The target is a bacterial DUF4240 domain-containing protein.

Target sequence: MNEHDFWGIIDLLDWEAKTDDAIVRPAVEKLAQLDARSIYSFADLLSEKLYRLDQKEYALHIGEDAWQPDAYFSVDNFLYARACVIANGKDYYEKVLDKPEAMPKDLTFESLLYVPSEAFELKTGKPYDYIPAYPIETYSNKQGWRD

Starting binder: GYEDWSLKQAKARIDEFLDAIEAGEPFDPEEAAEVLRVAARKMRAQGVPEARLVSSPYRALLAYLKEHRPELVADLQ

In silico complex, binder last:
Amino acid sequence: MNEHDFWGIIDLLDWEAKTDDAIVRPAVEKLAQLDARSIYSFADLLSEKLYRLDQKEYALHIGEDAWQPDAYFSVDNFLYARACVIANGKDYYEKVLDKPEAMPKDLTFESLLYVPSEAFELKTGKPYDYIPAYPIETYSNKQGWRD
Amino acid sequence: GYEDWSLKQAKARIDEFLDAIEAGEPFDPEEAAEVLRVAARKMRAQGVPEARLVSSPYRALLAYLKEHRPELVADLQ
């Protein structure tokens, strides 16, 4: 799966749906129709994009819970904020990469993170155990958190 | 006033209204409509389409109000 195919899957999100599960369902169903290697490739590309955003310069701009020195910072909330950037599509993701202050304020989209596992389990009926190419946990990208 | 609220505060309040609706508990529909306006304004100010970022809780509450109290939300999408 290339970048164009990745964003084609993201573009299937149904933002008119009433629940986060329903928003992601068209992407889940499309991936489940592809081979398992395509699901793993989507997970790898998603992990890479999350890793690219795992930097202090983006964390400074997520709104009320933005990173501050010597203050509590929710690592899960920042992961979900990064997922929100990707869920909004290619142009928005590229805008944020170039201008960290364009990070969405007080906005998250956790359900994007489960799209690969939901697609794999829908396709196979088996537990998803794939480890993607990049670690997605906040602080995994050490270079982005250096002083 | 709600005009000083962050989008985080507005989203948390939307969730409370949805919980009350699901539980069959009373709530103030005029307050709910005002909270939706605050959320929409905060999202629009960021240049992010409100349909893309708060659509599940925002849309669920908006859909409920459009069905039960359409006069309160005639100005909302």

All structures and effects here are computed rather than measured, with each change judged by comparing predicted interfaces.

The first round makes Gly47Glu in a binder loop, and the modelled interaction gets stronger. The starting binder cannot be placed reliably on the target, whereas Glu47 forms salt bridges with the target's Lys95 and Lys99 and rests against Lys99 and Ala102. A carboxylate between two lysines plausibly provides an anchor that glycine cannot. This becomes the best design so far.

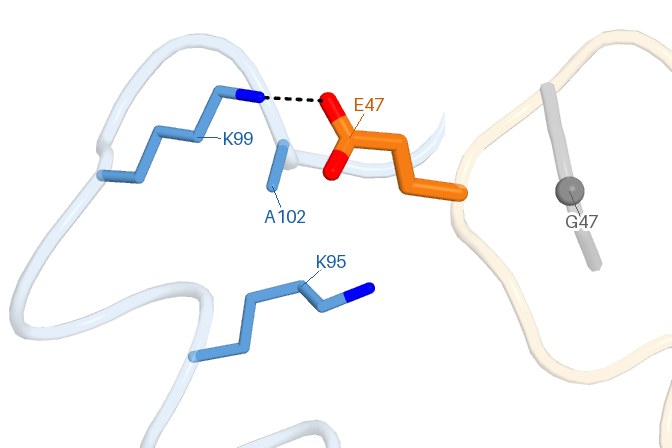
Gly47Glu, with the old residue in gray, the new in orange, and target Lys95, Lys99 and Ala102 in blue. Dashes in these pictures mark polar contacts in a single prediction; the discussion ignores those that don't recur across predictions.

Lys8Tyr, in the binder's first helix, is expected to hurt. The lysine lies against target Glu64, Asp65 and Asp106 and pairs with the charge of Asp65, while tyrosine only grazes all three. This acidic patch seems to prefer a flexible, positive side chain, so Lys8 stays.

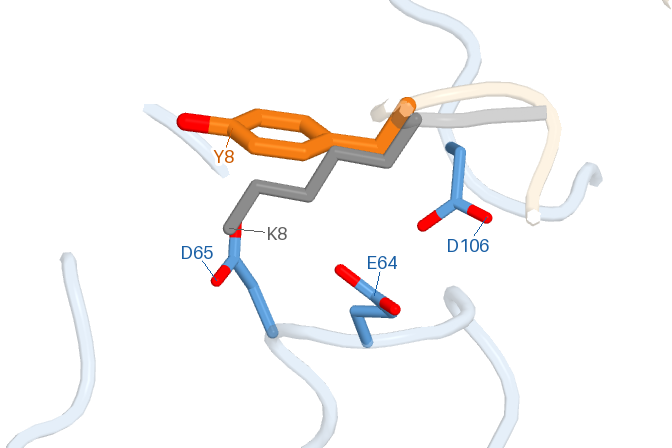
Lys8Tyr beside target Glu64, Asp65 and Asp106.

Back in the loop, Glu47His weakens the modelled interaction. Histidine leans on target Lys95 but makes neither salt bridge, and the binder's Val48 and Pro49 lose contact with target Pro104 and Tyr92, respectively. The negative charge probably helps seat this whole stretch, and Glu47 is retained.

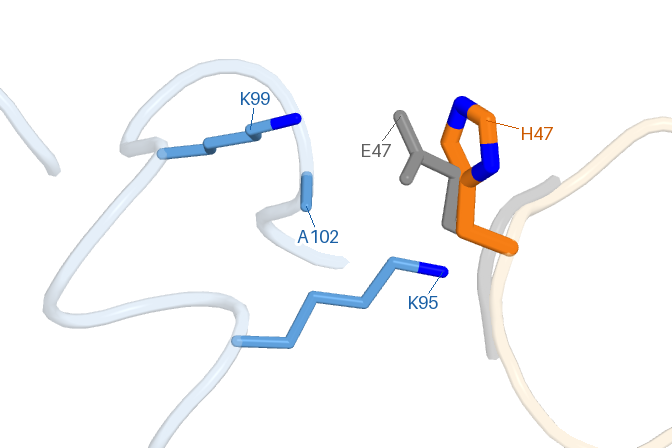
Glu47His with target Lys95, Lys99 and Ala102.

Lys11Gly, in the first helix, leaves predicted binding about where it was. A hydrogen bond to the backbone of target Asp106 disappears, as does the contact between binder Met43 and target Leu107. Neither appears essential in this design, but the change brings no benefit and is not kept.

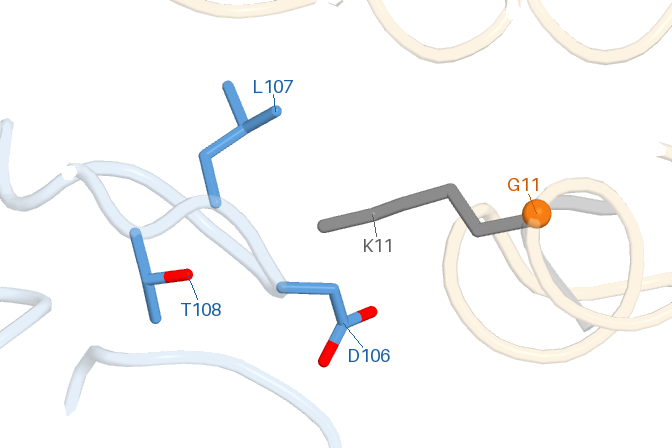
Lys11Gly near target Asp106, Leu107 and Thr108.

The next round combines Gln46Tyr and Val48Leu in the loop, and the modelled interaction gets much weaker. Beforehand, Gln46 lies along target Lys105 and hydrogen-bonds to its backbone, while Val48 nestles among target Asn88, Tyr92 and Pro104. Afterwards the binder has no dependable placement. The pair is dropped, and this round alone cannot divide the blame.

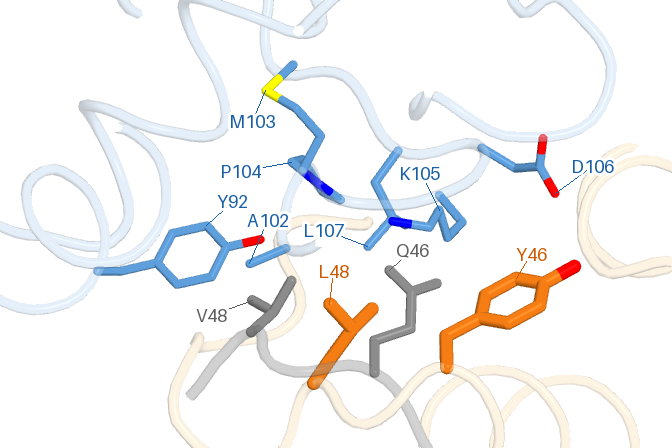
Gln46Tyr and Val48Leu with target Tyr92 and the stretch from Ala102 to Leu107.

Gln46Tyr by itself is also expected to hurt badly, again leaving the binder's position uncertain. It is therefore enough to do the damage, though the effect of Val48Leu remains unknown. A bulky ring presumably cannot reproduce the hydrogen bond from the glutamine amide to the backbone of target Lys105.

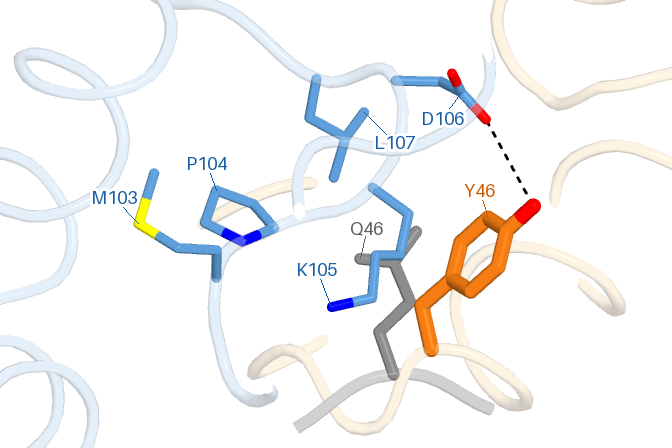
Gln46Tyr alongside target Met103 through Leu107.

With Gln46Glu and Glu47Lys together, predicted binding falls sharply, and no well-defined complex emerges. Glutamate at binder position 46 lacks the amide's hydrogen-bond donor, and lysine at 47 would face the like charges of target Lys95 and Lys99. Either could be responsible, and neither is carried forward.

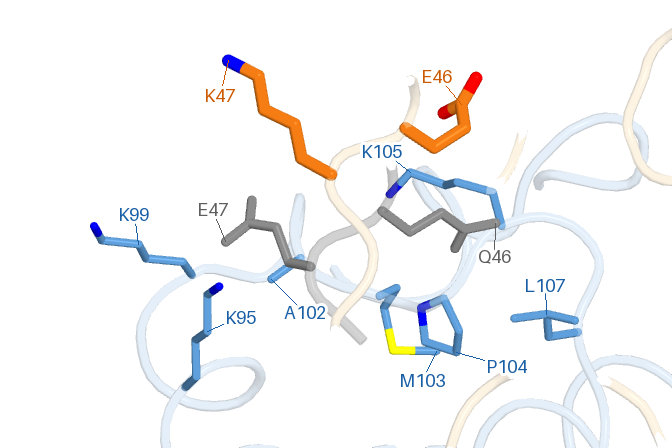
Gln46Glu and Glu47Lys with target residues including Lys95, Lys99 and Lys105.

Gln46Asp makes the modelled interaction much weaker, with no trustworthy placement to inspect. Aspartate is shorter than glutamine and has no side-chain donor to offer the backbone of target Lys105. Taken with the other replacements, this suggests that the site needs both the reach and the neutral amide of Gln46, which stays.

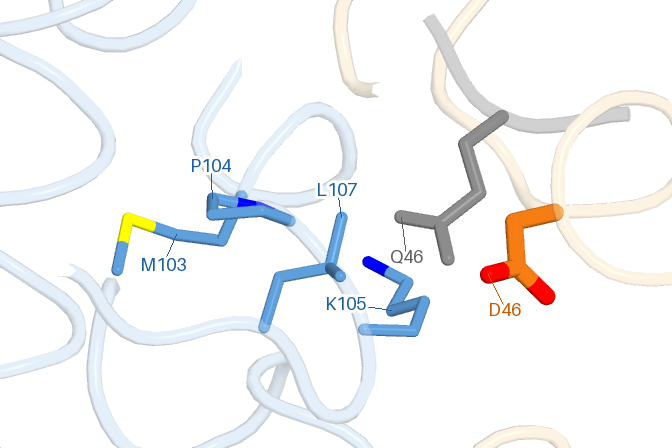
Gln46Asp near target Met103, Pro104, Lys105 and Leu107.

Changing the neighboring loop residue, Glu47Tyr, is expected to hurt. Tyrosine still touches target Lys95 and Ala102, but the salt bridges to Lys95 and Lys99 are gone. As with histidine, contact from a ring appears to be a poor substitute for complementary charge.

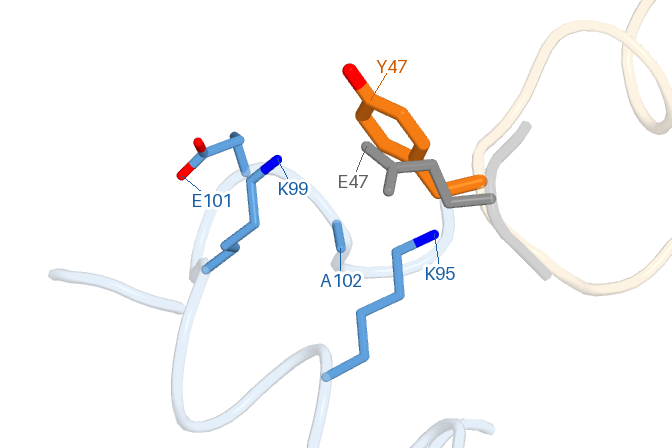
Glu47Tyr with target Lys95, Lys99, Glu101 and Ala102.

Pairing Glu47Ala with Pro49Thr weakens the modelled interaction and leaves the docking unresolved. Alanine cannot form salt bridges with the target's lysines, and threonine replaces a proline that sits against target Tyr92 and probably stiffens the loop. Their effects cannot be separated, and both are discarded.

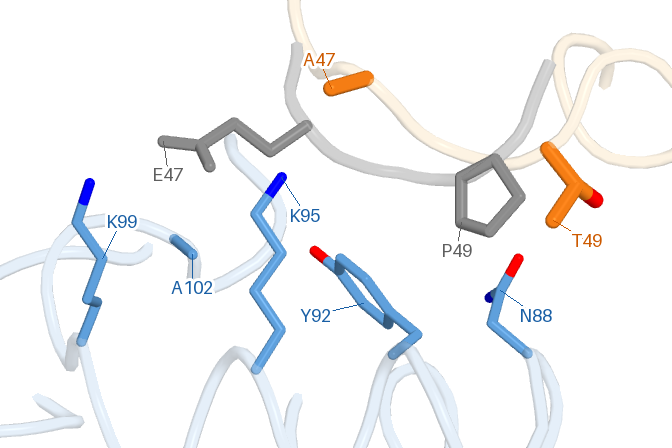
Glu47Ala and Pro49Thr with target Asn88, Tyr92, Lys95, Lys99 and Ala102.

Val48Asp, in the same loop, lowers predicted binding. Valine fits against target Asn88, Tyr92 and Pro104, whereas the aspartate variant finds no convincing position. The likely cost is pushing a charge against the largely nonpolar rings of tyrosine and proline. The best design so far still carries only Gly47Glu.

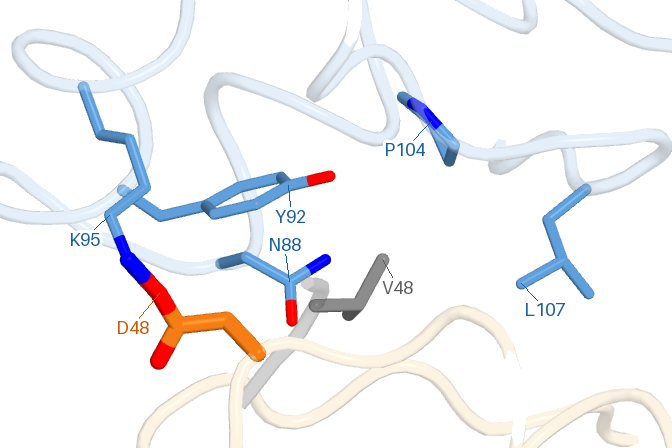
Val48Asp among target Asn88, Tyr92, Lys95, Pro104 and Leu107.

Farther along the loop come Glu50His and Leu53Ala, and the modelled interaction gets much stronger. Glu50 has no consistent partner, and Leu53 only brushes target Asn88. In their place, His50 lies against target Trp15 and Asn88, hydrogen-bonding to the tryptophan and, through its own backbone, to the asparagine. Ala53 also meets target Trp15.

Contacts shift elsewhere too. Binder Val48 gains target Leu107, binder Val54 gains target Cys84, and binder Arg59 hydrogen-bonds to the backbone of target Lys18, while a few contacts lapse, including binder Met43 with target Leu107. The smaller alanine may let the loop settle as histidine engages the indole, but neither change is tested alone. Both are carried forward.

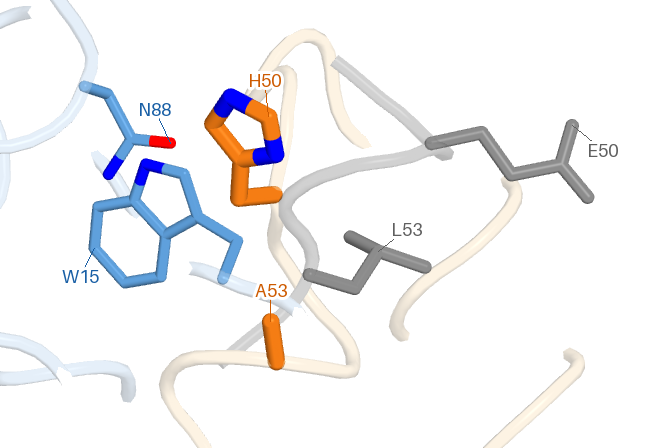
Glu50His and Leu53Ala by target Trp15 and Asn88, with the old binder laid onto the new pose.

Trimming another loop residue, Val54Ala, makes little difference to predicted binding. Valine contacts target Trp15, Cys84, Leu107 and Phe109, and alanine only skims that patch. One might expect a cost from losing so much nonpolar packing, and the contacts do not explain its absence. Val54 remains.

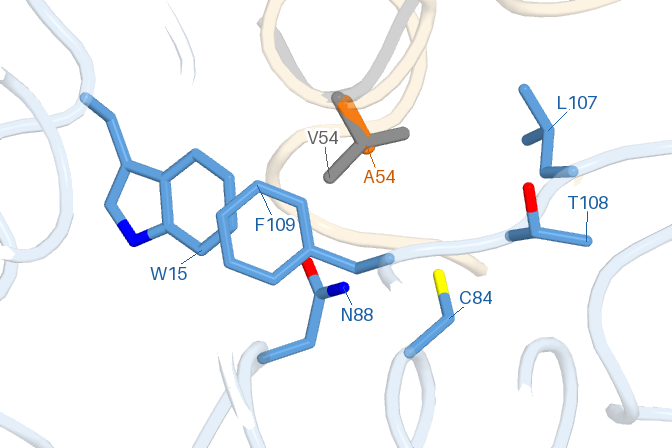
Val54Ala with target residues including Trp15, Cys84, Leu107 and Phe109.

His50Lys is expected to hurt. Lysine preserves the packing with target Trp15 and Asn88 and the backbone hydrogen bond to Asn88, but loses the hydrogen bond to Trp15. Binder Val54 also slips away from target Cys84 and Phe109. The compact ring may seat the loop better than a flexible, charged chain does, so His50 is kept.

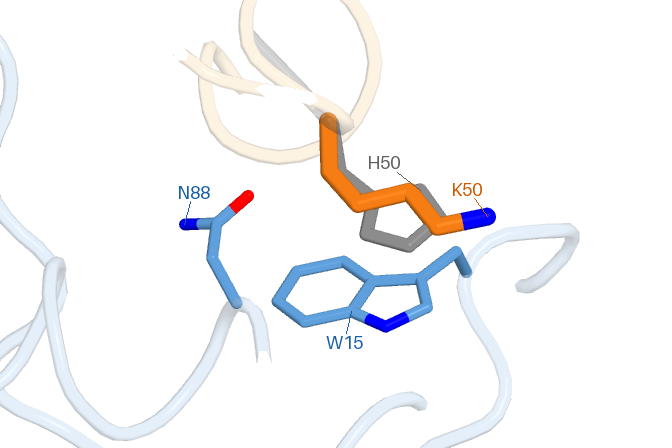
His50Lys beside target Trp15 and Asn88.

With Val48Tyr, the modelled interaction becomes far weaker. Valine now touches target Tyr92, Pro104 and Leu107, of which tyrosine keeps only Tyr92. Even the backbone hydrogen bond from binder Lys8 to target Asp106 goes, suggesting that the larger side chain levers the binder out of position. The change is set aside.

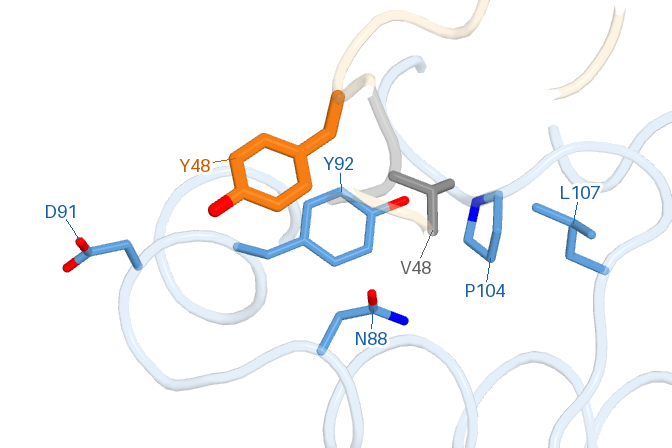
Val48Tyr among target Asn88, Asp91, Tyr92, Pro104 and Leu107.

Lys11His, back in the first helix, is expected to help a great deal. Histidine gives up the lysine's hydrogen bond to the backbone of target Asp106 and makes only glancing contact with Asp106 and Leu107. Binder Met43 regains target Leu107, while binder His50 loses its hydrogen bond to target Trp15, so that bond appears dispensable. A better fit around Leu107 is possible, but the Met43 contact mattered little with Lys11Gly, and the contacts do not account for so large a gain. His11 joins the best design so far.

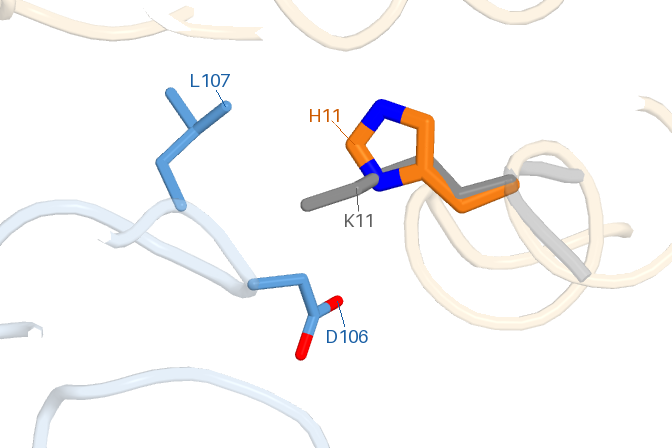
Lys11His next to target Asp106 and Leu107.

Val48Trp greatly weakens the modelled interaction. The indole reaches target Asn88, Tyr92 and Leu107 but loses the valine's contact with Pro104, and binder Glu47 loses both its salt bridge to target Lys95 and its contact with Ala102. As with tyrosine, excess bulk seems to displace the loop, so Val48 stays.

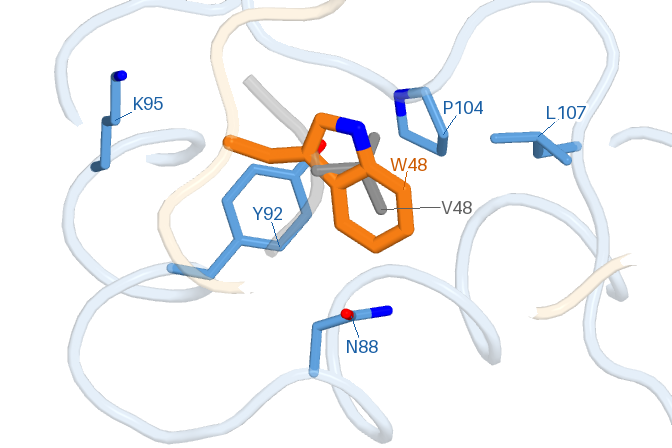
Val48Trp among target Asn88, Tyr92, Lys95, Pro104 and Leu107.

Gln9Tyr, in the first helix, leaves the modelled interaction essentially unchanged. Both side chains merely brush target Glu64, which suggests a position at the edge of the interface. The change is not adopted.

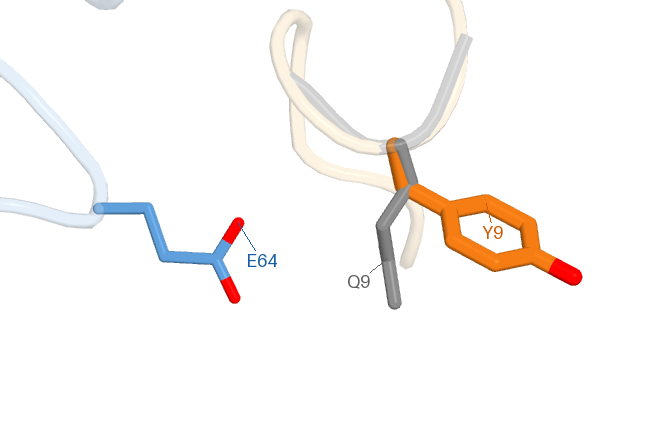
Gln9Tyr near target Glu64.

The best design overall carries Lys11His, Gly47Glu, Glu50His and Leu53Ala. Its interface is predicted with confidence, and its modelled interaction is much stronger than that of the starting binder.

Final binder: GYEDWSLKQAHARIDEFLDAIEAGEPFDPEEAAEVLRVAARKMRAQEVPHARAVSSPYRALLAYLKEHRPELVADLQ

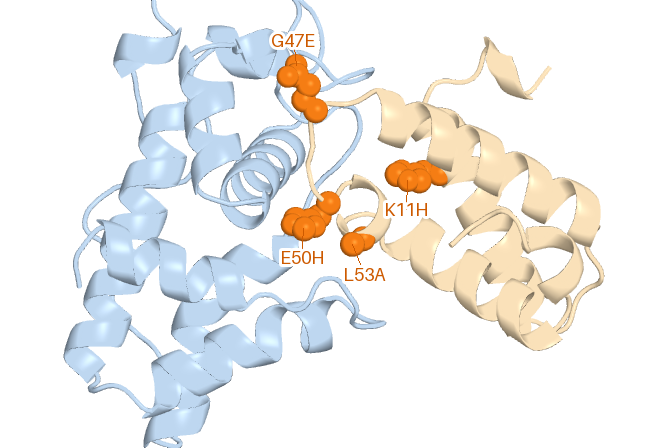
The whole final complex, with the target in pale blue, the binder in pale orange, and side chains that differ from the start as orange spheres.

The predictions favor a binder whose loop from positions 46 to 54 closely matches the target in size and chemistry. That means glutamine at 46 for the backbone of target Lys105, glutamate at 47 for target Lys95 and Lys99, and a compact nonpolar valine at 48 against target Tyr92, Pro104 and Leu107. Histidine at 50 together with alanine at 53 suits the surface around target Trp15. In the first helix, the predictions favor lysine at 8 for the acidic patch around target Asp65, and histidine at 11 for reasons that remain unclear. Binder positions 9 and 54 each tolerate the one replacement tried. The changes to avoid are a ring or an acid at 46, loss of the negative charge at 47, a large aromatic or an acid at 48, lysine at 50, and tyrosine in place of the positive charge at 8.